# Tuning an antibody Fv against the rhodanese domain of tRNA 2-selenouridine synthase

Target, the rhodanese domain of the Shewanella baltica enzyme: FLNQHPIMDVRAPIEFTRGAFPNSTNLPLMLDSEREKVGTCYKQSGQQAAIALGHSLVNGPIKQQRIEAWTSYVKANPNAYLYCFRGGLRSQLTQQWLKEAGVEVPYIQGGYKAMRQYLIGVIE

Starting Fv, heavy and light variable domains: VH: QVQLVESGGGSVQPGRSLRLSCEASGFTFSDSEMHWVRQPPGKGLEWVSSIAKDPDSTAYADSVKGRFTISRDNARNSLYLQMNSLRLEDTAFYYCAKAVLDDEDFPFYFDYWGQGTLVTVSS VL: QSVLTQPPSASGTPGQRVTISCSGSSSNIGTNPVYWYQQLPGTAPKLLIYRDDERPSGVPDRFSGSRSGTSASLAISGLRSEDEADYYCAAQDLSDLVIMVFGTGTKVTVL

Co-folded model of the target and the binder:
């Protein structure tokens, strides 16, 4: 599976650098600074505020630029899967925005964390 | 050790109001997101409301929006639930719960629960 | 509106293994971590399993969890009389992440 399917990793660049599947490309929904701001807001003000801040940071031309990066990748790699750690909101938003742009991409359920924990258990 | 003690439950008629309190100890209350979860007698659990560290950041289940108000007093380590316009279906044990937050796609869970206070709404 | 479905009951004799299923959808269990709460008779719920399969301190290793696809499972090995309780799975749903969605609950009886 991992060697046969291109993988679009929508996690922040720092997460990708710390460990990623072999055949994967980082096309983040949020950059490191954006993820940090949203994470701080989540701890301080909860999920609704953090989601609202995320949309305010990634909108308009920035949102369109990220959608174009994703659509270009999927057109070049029609059997691609997308993922993030636990699946969750980032994968779902990416799929939703791609679908609004006319593209459907399946995601890896459980995300990178579930598969990484299995791989770490094999090495140790 | 973490303790959460609810109070303020009782029997009331439909349309009346109650205010629940939850007194917290054993952790830094002002750093914690707090929730109310209810359980009708003999039935399952239902999430009711949450309040973040920022007291202005609140959320409610659709079934209670406009009727219930969550608040906190960090100086007194207290969480509150003001319940107005009570209905028969609001009859339940009400638990306060301490949330543990994760910064990855906003998961949370409840590591500590109070013992609950019973609210009965009946004619 | 979203509900996680559990069997209403499960039973076993002391020492047996009991499993409890929790069925959801792609928007909850399929994408979000699952938690398990134990509720002993007449008491508040207590965290039993978090993040699918992790145990908080003080929870014996005979309790284990797993998540696969849109389903989760709690296993109790070496069943004991003190395990007689209600068990609830829980997960967030992507339709509203502020809300914790609970399972319908499973009453475990030790025979």
């Amino acid at each position: 599976f991992l060697n046969q399917h291109p993988i679009m990793d929508v996690r922040a660049p720092i997460e990708f650098t710390r460990g990623a599947f072999p055949n994967s490309t980082n096309l983040p929904l949020m950059l490191d600074s954006e993820r940090e701001k949203v994470g701080t807001c989540y701890k301080q003000s909860g999920q609704q505020a953090a989601i609202a801040l995320g949309h305010s940071l990634v909108n308009g031309p920035i949102k369109q630029q990220r959608i174009e990066a994703w659509t270009s990748y999927v057109k070049a790699n029609p059997n691609a899967y997308l993922y993030c750690f636990r699946g969750g909101l980032r994968s779902q938003l990416t799929q939703q925005w791609l679908k609004e742009a006319g593209v459907e991409v399946p995601y890896i359920q459980g995300g990178y964390k579930a598969m990484r924990q299995y791989l770490i258990g094999v090495i140790e | 050790q973490v303790q959460l003690v609810e109070s303020g439950g009782g029997s009331v008629q439909p349309g009346r109001s109650l205010r629940l309190s939850c007194e917290a100890s054993g952790f830094t209350f002002s750093d914690s997101e707090m929730h109310w979860v209810r359980q009708p007698p003999g039935k399952g659990l239902e999430w009711v409301s949450s309040i973040a560290k920022d007291p202005d950041s609140t959320a409610y289940a659709d079934s209670v929006k406009g009727r219930f108000t969550i608040s906190r007093d960090n100086a007194r380590n207290s969480l509150y639930l003001q319940m107005n316009s009570l209905r028969l279906e609001d009859t339940a044990f009400y638990y306060c719960a301490k949330a543990v937050l994760d910064d990855e796609d906003f998961p949370f869970y409840f590591d500590y629960w109070g013992q609950g206070t019973l609210v009965t709404v009946s004619s | 509106q979203s509900v996680l479905t559990q069997p209403p009951s499960a039973s076993g004799t002391p020492g047996q293994r009991v499993t409890i299923s929790c069925s959801g959808s792609s928007s909850n269990i399929g994408t979000n971590p699952v938690y398990w709460y134990q509720q002993l008779p007449g008491t508040a719920p207590k965290l039993l399993i978090y993040r699918d399969d992790e145990r908080p301190s003080g929870v014996p290793d005979r309790f284990s969890g797993s998540r696969s696809g849109t389903s989760a499972s709690l296993a109790i090995s070496g069943l004991r009389s003190e395990d007689e309780a209600d068990y609830y799975c829980a997960a967030q749903d992507l339709s509203d992440l502020v809300i914790m969605v609970f399972g319908t609950g499973t009453k475990v009886t030790v025979l």

The site combined the target's helical stretch around Y42–Q48 with its F85–G88 loop and the following helix, which carried L89, R90 and Q92. Heavy CDR-H3 bridged these regions: heavy F106 lay against target V38, Y42, Q47 and L89, and heavy D105 formed a salt bridge with target R90. Heavy CDR-H2 met target Q44 and S45, while the light chain reached target Q48, G88, L89, Q92 and Y107.

All structures and binding effects here were computed, and none was measured. Each trial was compared with the current lead, initially the starting Fv. Numbering is sequential along each chain.

## 1. Heavy A52→E, D105→F, F106→Y and light L94→M

Heavy A52→E, D105→F and F106→Y, together with light L94→M, scored far below the starting Fv. Previously, heavy A52 had touched target S45, heavy D105 had paired with target R90, heavy F106 had sat among target V38, Y42, Q47 and L89, and light L94 had met target L89 and Q92. The variant could not be docked reliably. Losing a salt bridge or burying a hydroxyl could have been costly, but the four effects were inseparable.

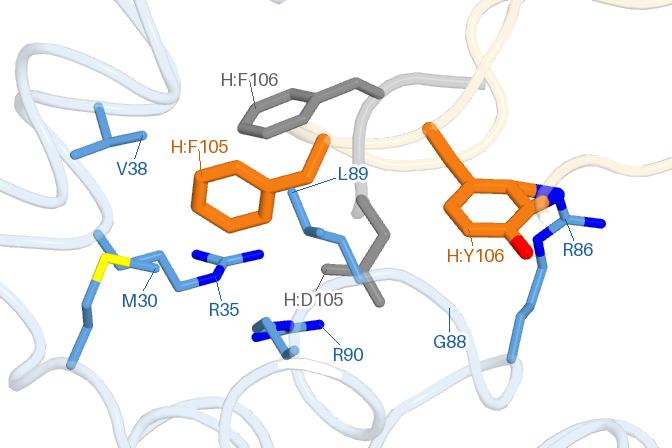
Heavy F106→Y and D105→F near target V38, R86, L89 and R90, with old side chains in gray, new ones in orange and target residues in blue. Here and below, any dashes link polar atoms that lie close in one sampled model; some don't hold up in repeat predictions, and the text doesn't count them.

## 2. Heavy D103→G

With heavy D103→G, the design scored far below the current lead. The aspartate had rested against target K43, a favorable neighbor for an acid, and the glycine variant had no dependable binding geometry. Glycine removes the side chain and frees the backbone, so it may have both cost that contact and loosened CDR-H3.

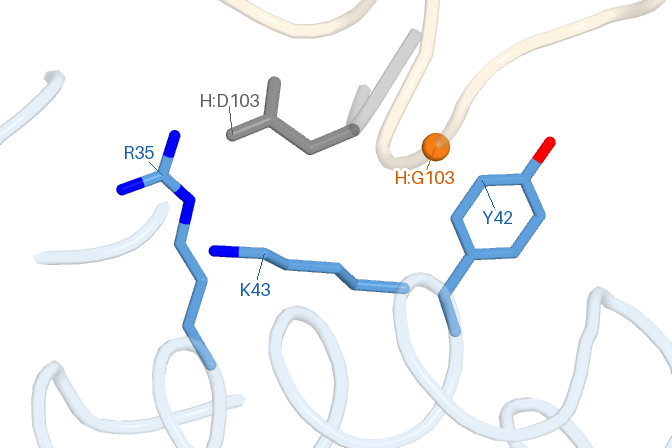
Heavy D103→G beside target R35, Y42 and K43.

## 3. Heavy A59→R

The heavy A59→R mutation scored below the current lead. The CDR-H2 alanine had only grazed target Q48, and with arginine the placement of the Fv became uncertain. A long, charged side chain may have been hard to accommodate at this edge.

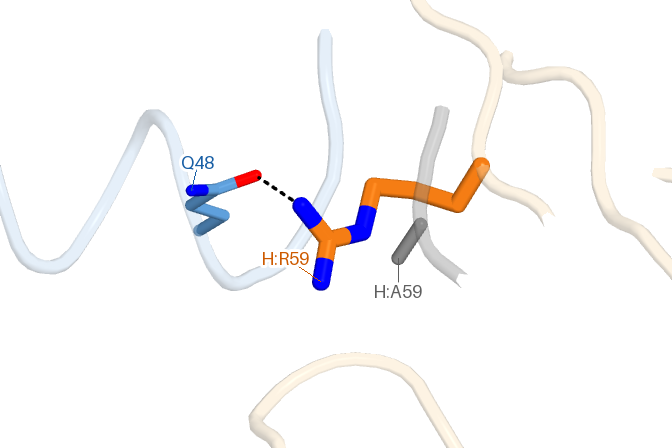
Heavy A59→R next to target Q48.

## 4. Light D96→P

Light D96→P scored above the current lead and was carried forward. Neither residue made a lasting contact from this CDR-L3 position. Backbone hydrogen bonds appeared elsewhere, from heavy E104 to target R90 and from light G30 and G69 to target Q109. Proline restricts backbone motion, so the benefit may have come indirectly through loop shape, or through removal of the charge.

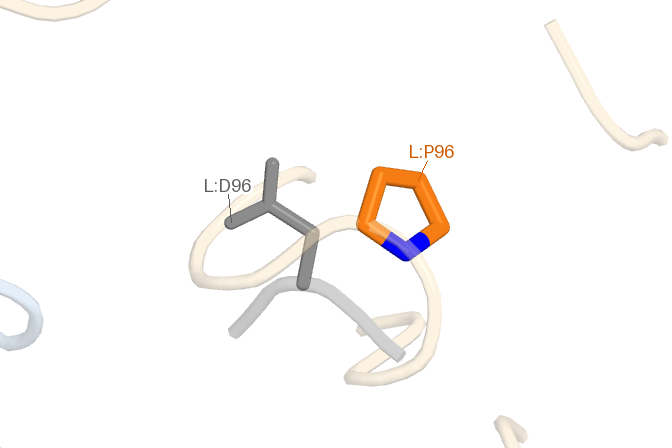
Light D96→P, with no target residue near enough to be drawn.

## 5. Heavy D105→E

Lengthening the acid with heavy D105→E gave a design that scored below the current lead. The aspartate had lain against target F85 and paired with target R90. Glutamate kept the salt bridge, contacted target R86 and G88, and hydrogen-bonded to the backbone of target L89 and R90. However, light T31 lost its backbone bond with target G88, and light R51 its packing on target R86. In this setting, the extra reach seemed to come at the neighbors' expense.

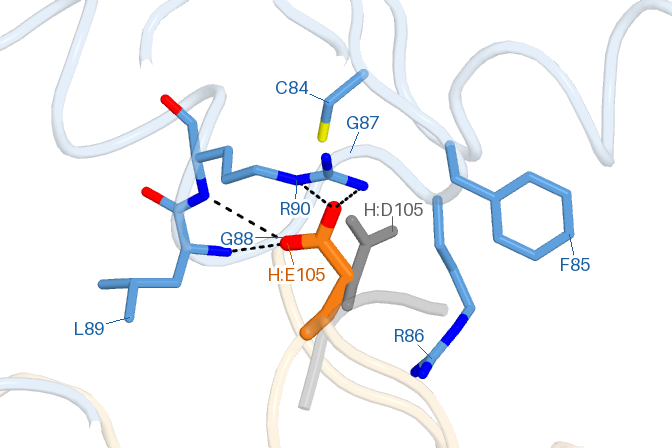
Heavy D105→E along the target segment from C84 to R90.

## 6. Heavy E33→R, D102→L, P107→R and light E54→D

Combining heavy E33→R, D102→L and P107→R with light E54→D scored far below the current lead. Heavy E33 and D102 had been marginal contacts of target G46 and Y42, respectively. Heavy P107 had made a backbone hydrogen bond to target Y42, and light E54 had formed salt bridges with target R86 and K113. No convincing complex emerged. Added positive charge may have suited this basic surface poorly, though no single mutation could be blamed.

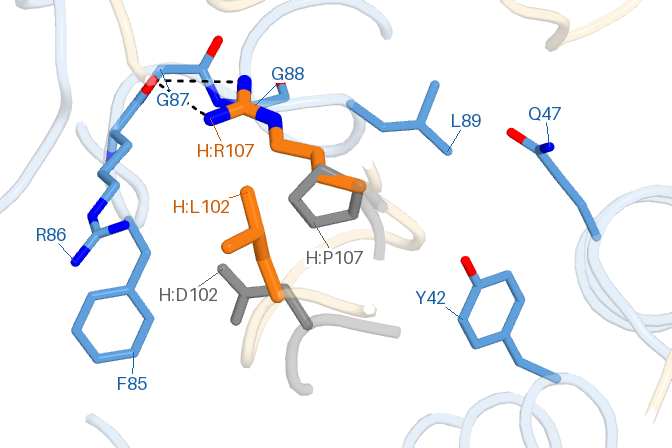
Heavy P107→R and D102→L with target Y42, Q47 and F85–L89.

## 7. Light N32→Q

The light N32→Q variant scored below the current lead. Asparagine had brushed target G88 and Q92, and glutamine likewise only skimmed target G87, G88 and L89. In CDR-H3, heavy D103 exchanged its salt bridge with target K43 for one with target R86. Heavy E104 paired with target R35 but lost its backbone bond to target R90, and heavy F106 left target G39. The longer amide apparently disturbed the fit while adding little itself.

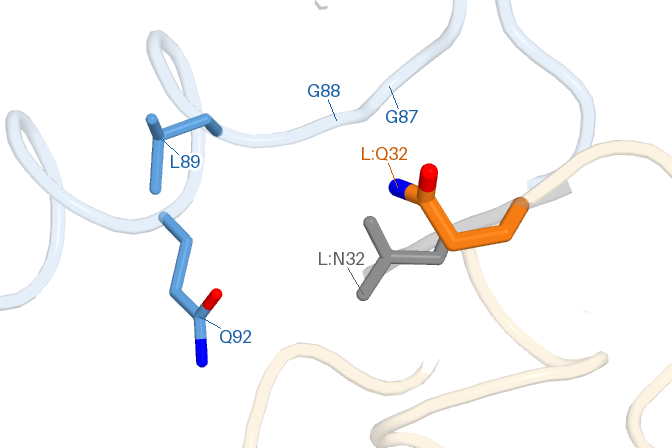
Light N32→Q near target G87, G88, L89 and Q92.

## 8. Heavy D102→W

Placing tryptophan in CDR-H3 through heavy D102→W scored below the current lead. Both side chains had only fleeting contact with target Y42, so the large ring found no surface to cover. Light D53 gained a salt bridge with target K113, and the contacts left the decline unexplained.

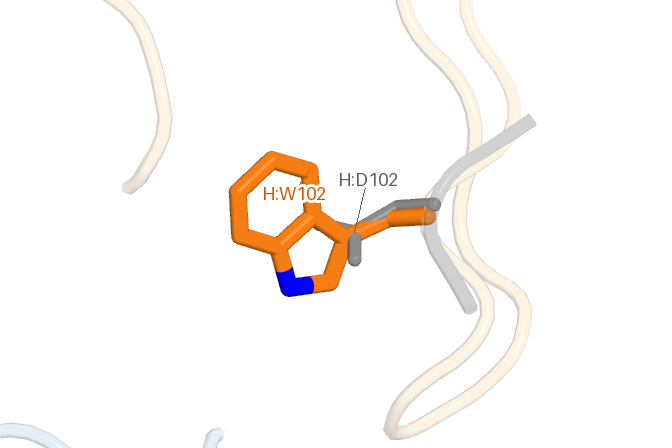
Heavy D102→W, with no target residue within drawing range.

## 9. Light R51→Y

Light R51→Y scored above the current lead and was retained. The CDR-L2 arginine had packed against target R86 and made a backbone hydrogen bond to it, but had also put positive charge near target R86 and K113. Tyrosine preserved the packing and made a backbone hydrogen bond to target Y112. A neutral ring can lie against arginine without repulsion, which plausibly explained the gain.

Elsewhere, heavy F106 reached target R90, and hydrogen bonds formed from heavy S57 to target S45 and from light S27 to target Q92. Heavy L101 lost contact with target K43, and heavy F106 its bond to target Y42.

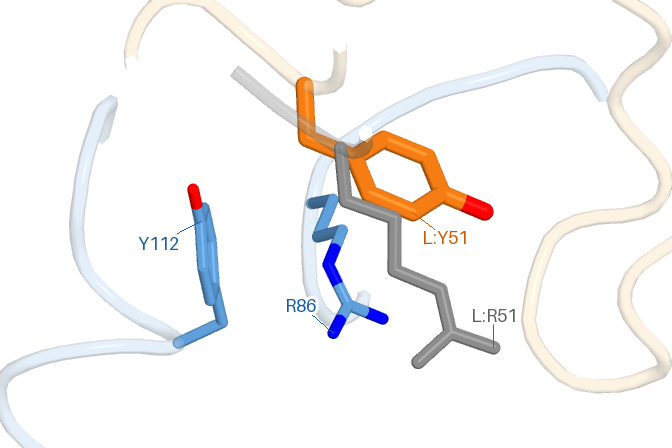
Light R51→Y with target R86 and Y112.

## 10. Heavy D105→E

Repeated with light Y51 in place, heavy D105→E scored far below the current lead. Aspartate had touched target G87 and paired with target R90. Glutamate held that pair but lay against target C84 and R86, bonding to the backbone of target F85 and R86. Heavy F106 came off target R90, heavy F108 came off target Q47, and light S27 lost its bond to target Q92. Heavy E104 gained a salt bridge with target R35 but approached the like-charged target E15. Again, local gains seemed to be outweighed by disruption nearby.

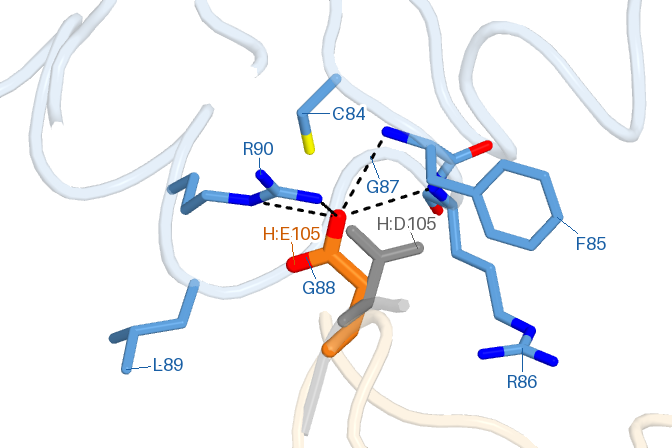
Heavy D105→E among target C84, F85, R86, G87 and R90.

## 11. Heavy E33→R, F108→I and light S27→Y, L94→F

A design carrying heavy E33→R and F108→I plus light S27→Y and L94→F scored far below the current lead. Heavy E33 had been at the fringe of target Y42 and G46, and heavy F108 had covered target Q47. Light S27 had made a backbone bond to target Q92, while light L94 lay on target Q92 and L93. The variant's position was unresolved. Two new rings might have crowded that helix, but the heavy mutations could equally have been responsible.

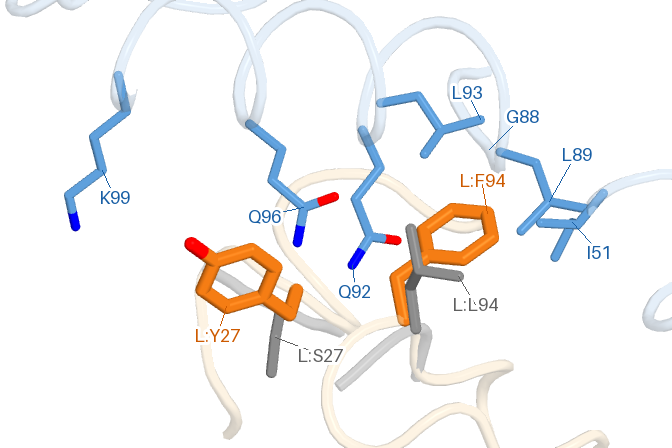
Light L94→F and S27→Y, overlaid on the earlier design's pose, near target L89, Q92, L93 and Q96.

## 12. Light N32→L

Light N32→L scored below the current lead. By now the asparagine packed on target G88 and hydrogen-bonded to target Q92. Leucine contacted target G88 and L89 but could not make that side-chain bond. Light S26 and T31 picked up bonds to target Q92, while light P33 lost target R86 and light L94 shifted from target L93 to L89. Together with the glutamine result, this suggested limited tolerance for bulkier side chains here.

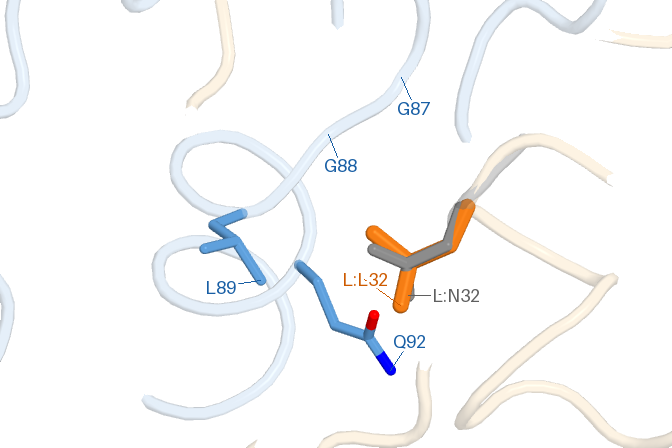
Light N32→L beside target G87, G88, L89 and Q92.

## 13. Light E54→M

After light E54→M, the Fv scored far below the current lead. The glutamate had only loosely approached target Y112, K113 and R116, yet the methionine variant yielded no trustworthy pose. Such sparse contacts did not account for the size of the drop. Longer-range attraction to the basic patch may have mattered.

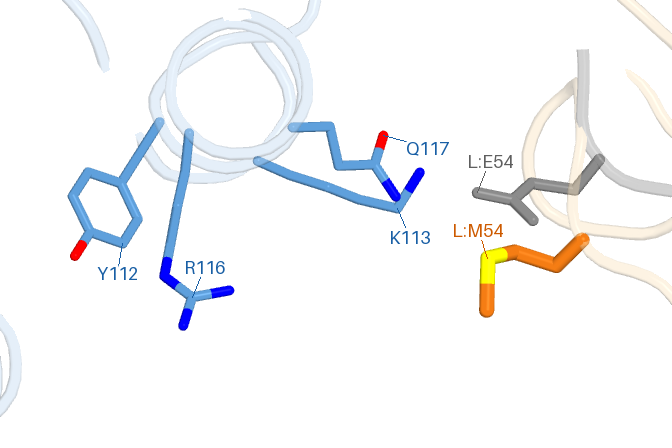
Light E54→M near target Y112, K113, R116 and Q117.

## 14. Heavy E104→I

The hydrophobic mutation heavy E104→I scored below the current lead. Glutamate had packed on target F85, paired with target R86 and made a backbone bond to target R90. Isoleucine instead lay against target V38, Y42 and A50. Heavy F106 regained a bond to target Y42, but heavy S57, D102 and D103 lost theirs to target S45, Y42 and R35, respectively. The loop appeared to have rearranged, trading polar anchors for less useful packing.

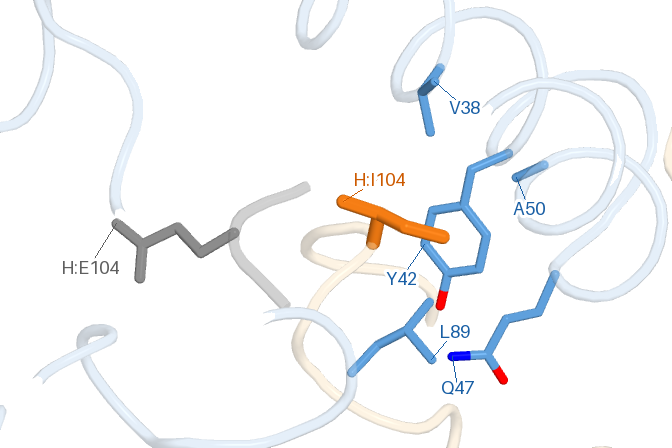
Heavy E104→I, with the old binder overlaid on the new pose, near target V38, Y42, Q47, A50 and L89.

## 15. Light Y51→N

Shrinking the side chain with light Y51→N scored below the current lead. Tyrosine's packing on target R86 and its backbone bond to target Y112 gave way to glancing contact with target R86 and K113. Heavy E104 gained salt bridges with target R35 and R90 but neared target E15, and heavy D103 lost its links to target R35 and K43. Neutrality alone therefore seemed insufficient at light 51, where the ring's surface probably also counted.

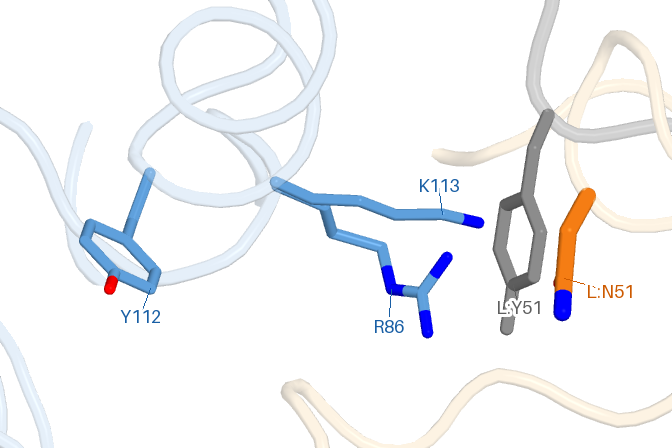
Light Y51→N with target R86, Y112 and K113.

## 16. Heavy D105→E, P107→T and light N32→S, P33→V

Heavy D105→E and P107→T, joined by light N32→S and P33→V, scored above the current lead, and all four were kept. Heavy E105 gave up the aspartate's salt bridge with target R90. It packed on target F85 and R86, bonded to the backbone of target R86 and G87, and made a main-chain bond with target L89. Heavy T107 preserved the proline's backbone bond to target Y42.

Light S32 packed on target Q92, where asparagine had hydrogen-bonded. Light V33 stayed against target R86 and formed a main-chain bond with target G87, plausibly using the amide hydrogen that proline lacks. Heavy F106 also gained a main-chain bond with target L89, although heavy D103 lost its salt bridge with target K43.

Removing two prolines and shrinking light 32 may have let the loops accommodate a glutamate that had twice been unfavorable alone. No individual mutation could be credited.

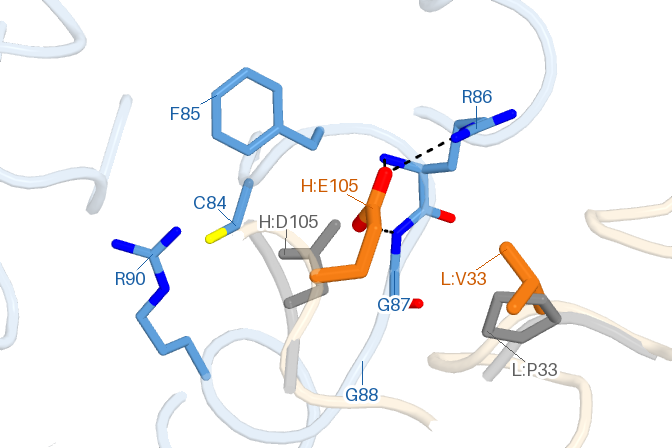
Heavy D105→E and light P33→V around target C84–G88 and R90.

## 17. Heavy L101→R, D102→S, E105→D and light S32→A

The set of heavy L101→R, D102→S and E105→D with light S32→A scored below the current lead. Heavy L101 had packed on target Y42 and K43, whereas arginine bonded to target Y42 and touched target G46. Heavy 102 remained peripheral, and light A32 largely lost the serine's packing on target Q92.

Heavy D105 still lay on target F85 and R86 and formed a salt bridge with the latter, but lacked the glutamate's bonds to the target backbone. The main-chain bonds from heavy F106 to target L89 and light V33 to target G87 also disappeared. Loss of this network was a plausible cause, though the mutations were not tested separately in this setting.

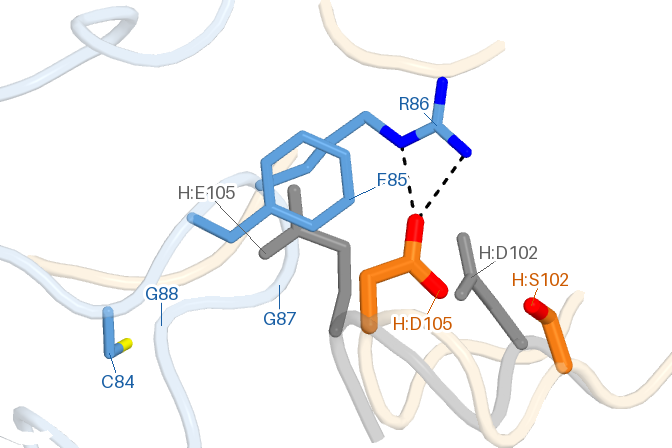
Heavy E105→D and D102→S with the target's C84–G88 loop.

## The final design

The best design came from trial 16 and carried heavy D105→E and P107→T with light N32→S, P33→V, R51→Y and D96→P. It scored far above the starting Fv, and its interface was predicted with confidence.

Final sequence: VH: QVQLVESGGGSVQPGRSLRLSCEASGFTFSDSEMHWVRQPPGKGLEWVSSIAKDPDSTAYADSVKGRFTISRDNARNSLYLQMNSLRLEDTAFYYCAKAVLDDEEFTFYFDYWGQGTLVTVSS VL: QSVLTQPPSASGTPGQRVTISCSGSSSNIGTSVVYWYQQLPGTAPKLLIYYDDERPSGVPDRFSGSRSGTSASLAISGLRSEDEADYYCAAQDLSPLVIMVFGTGTKVTVL

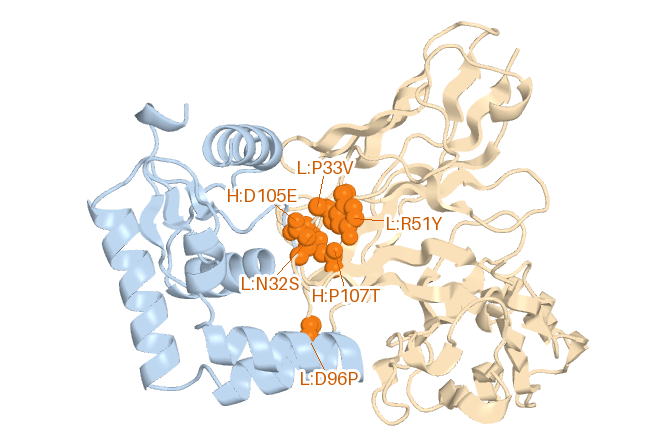
The whole final complex, with the target in pale blue, the binder in pale orange and side chains that differ from the start as orange spheres.

## What this target wants

The predictions favored close recognition of the target's F85–L89 segment, including its backbone. Heavy E105 and F106 and light T31 and V33 supplied those hydrogen bonds. Heavy F106 also provided a central aromatic contact with target R35, V38, G39, Y42, L89 and R90. Heavy K53 and D54 held the backbone of target Q44, and light L94 covered target Q92, L93 and Q96.

Around the basic residues, the predictions favored acids at heavy 103 and 104 and light 54, and a neutral aromatic at light 51 against target R86. They also preferred a small polar residue at light 32 and proline at light 96, away from the target. Glutamate at heavy 105 was favored only in company with heavy T107 and light S32 and V33.

The predictions argued against stripping those acids, enlarging light 32, or adding bulk at the peripheral heavy 59 and 102 positions. Every design that introduced an arginine scored below its lead, though most carried other mutations too. New contacts at a mutated residue were a poor guide when the neighboring loops lost theirs.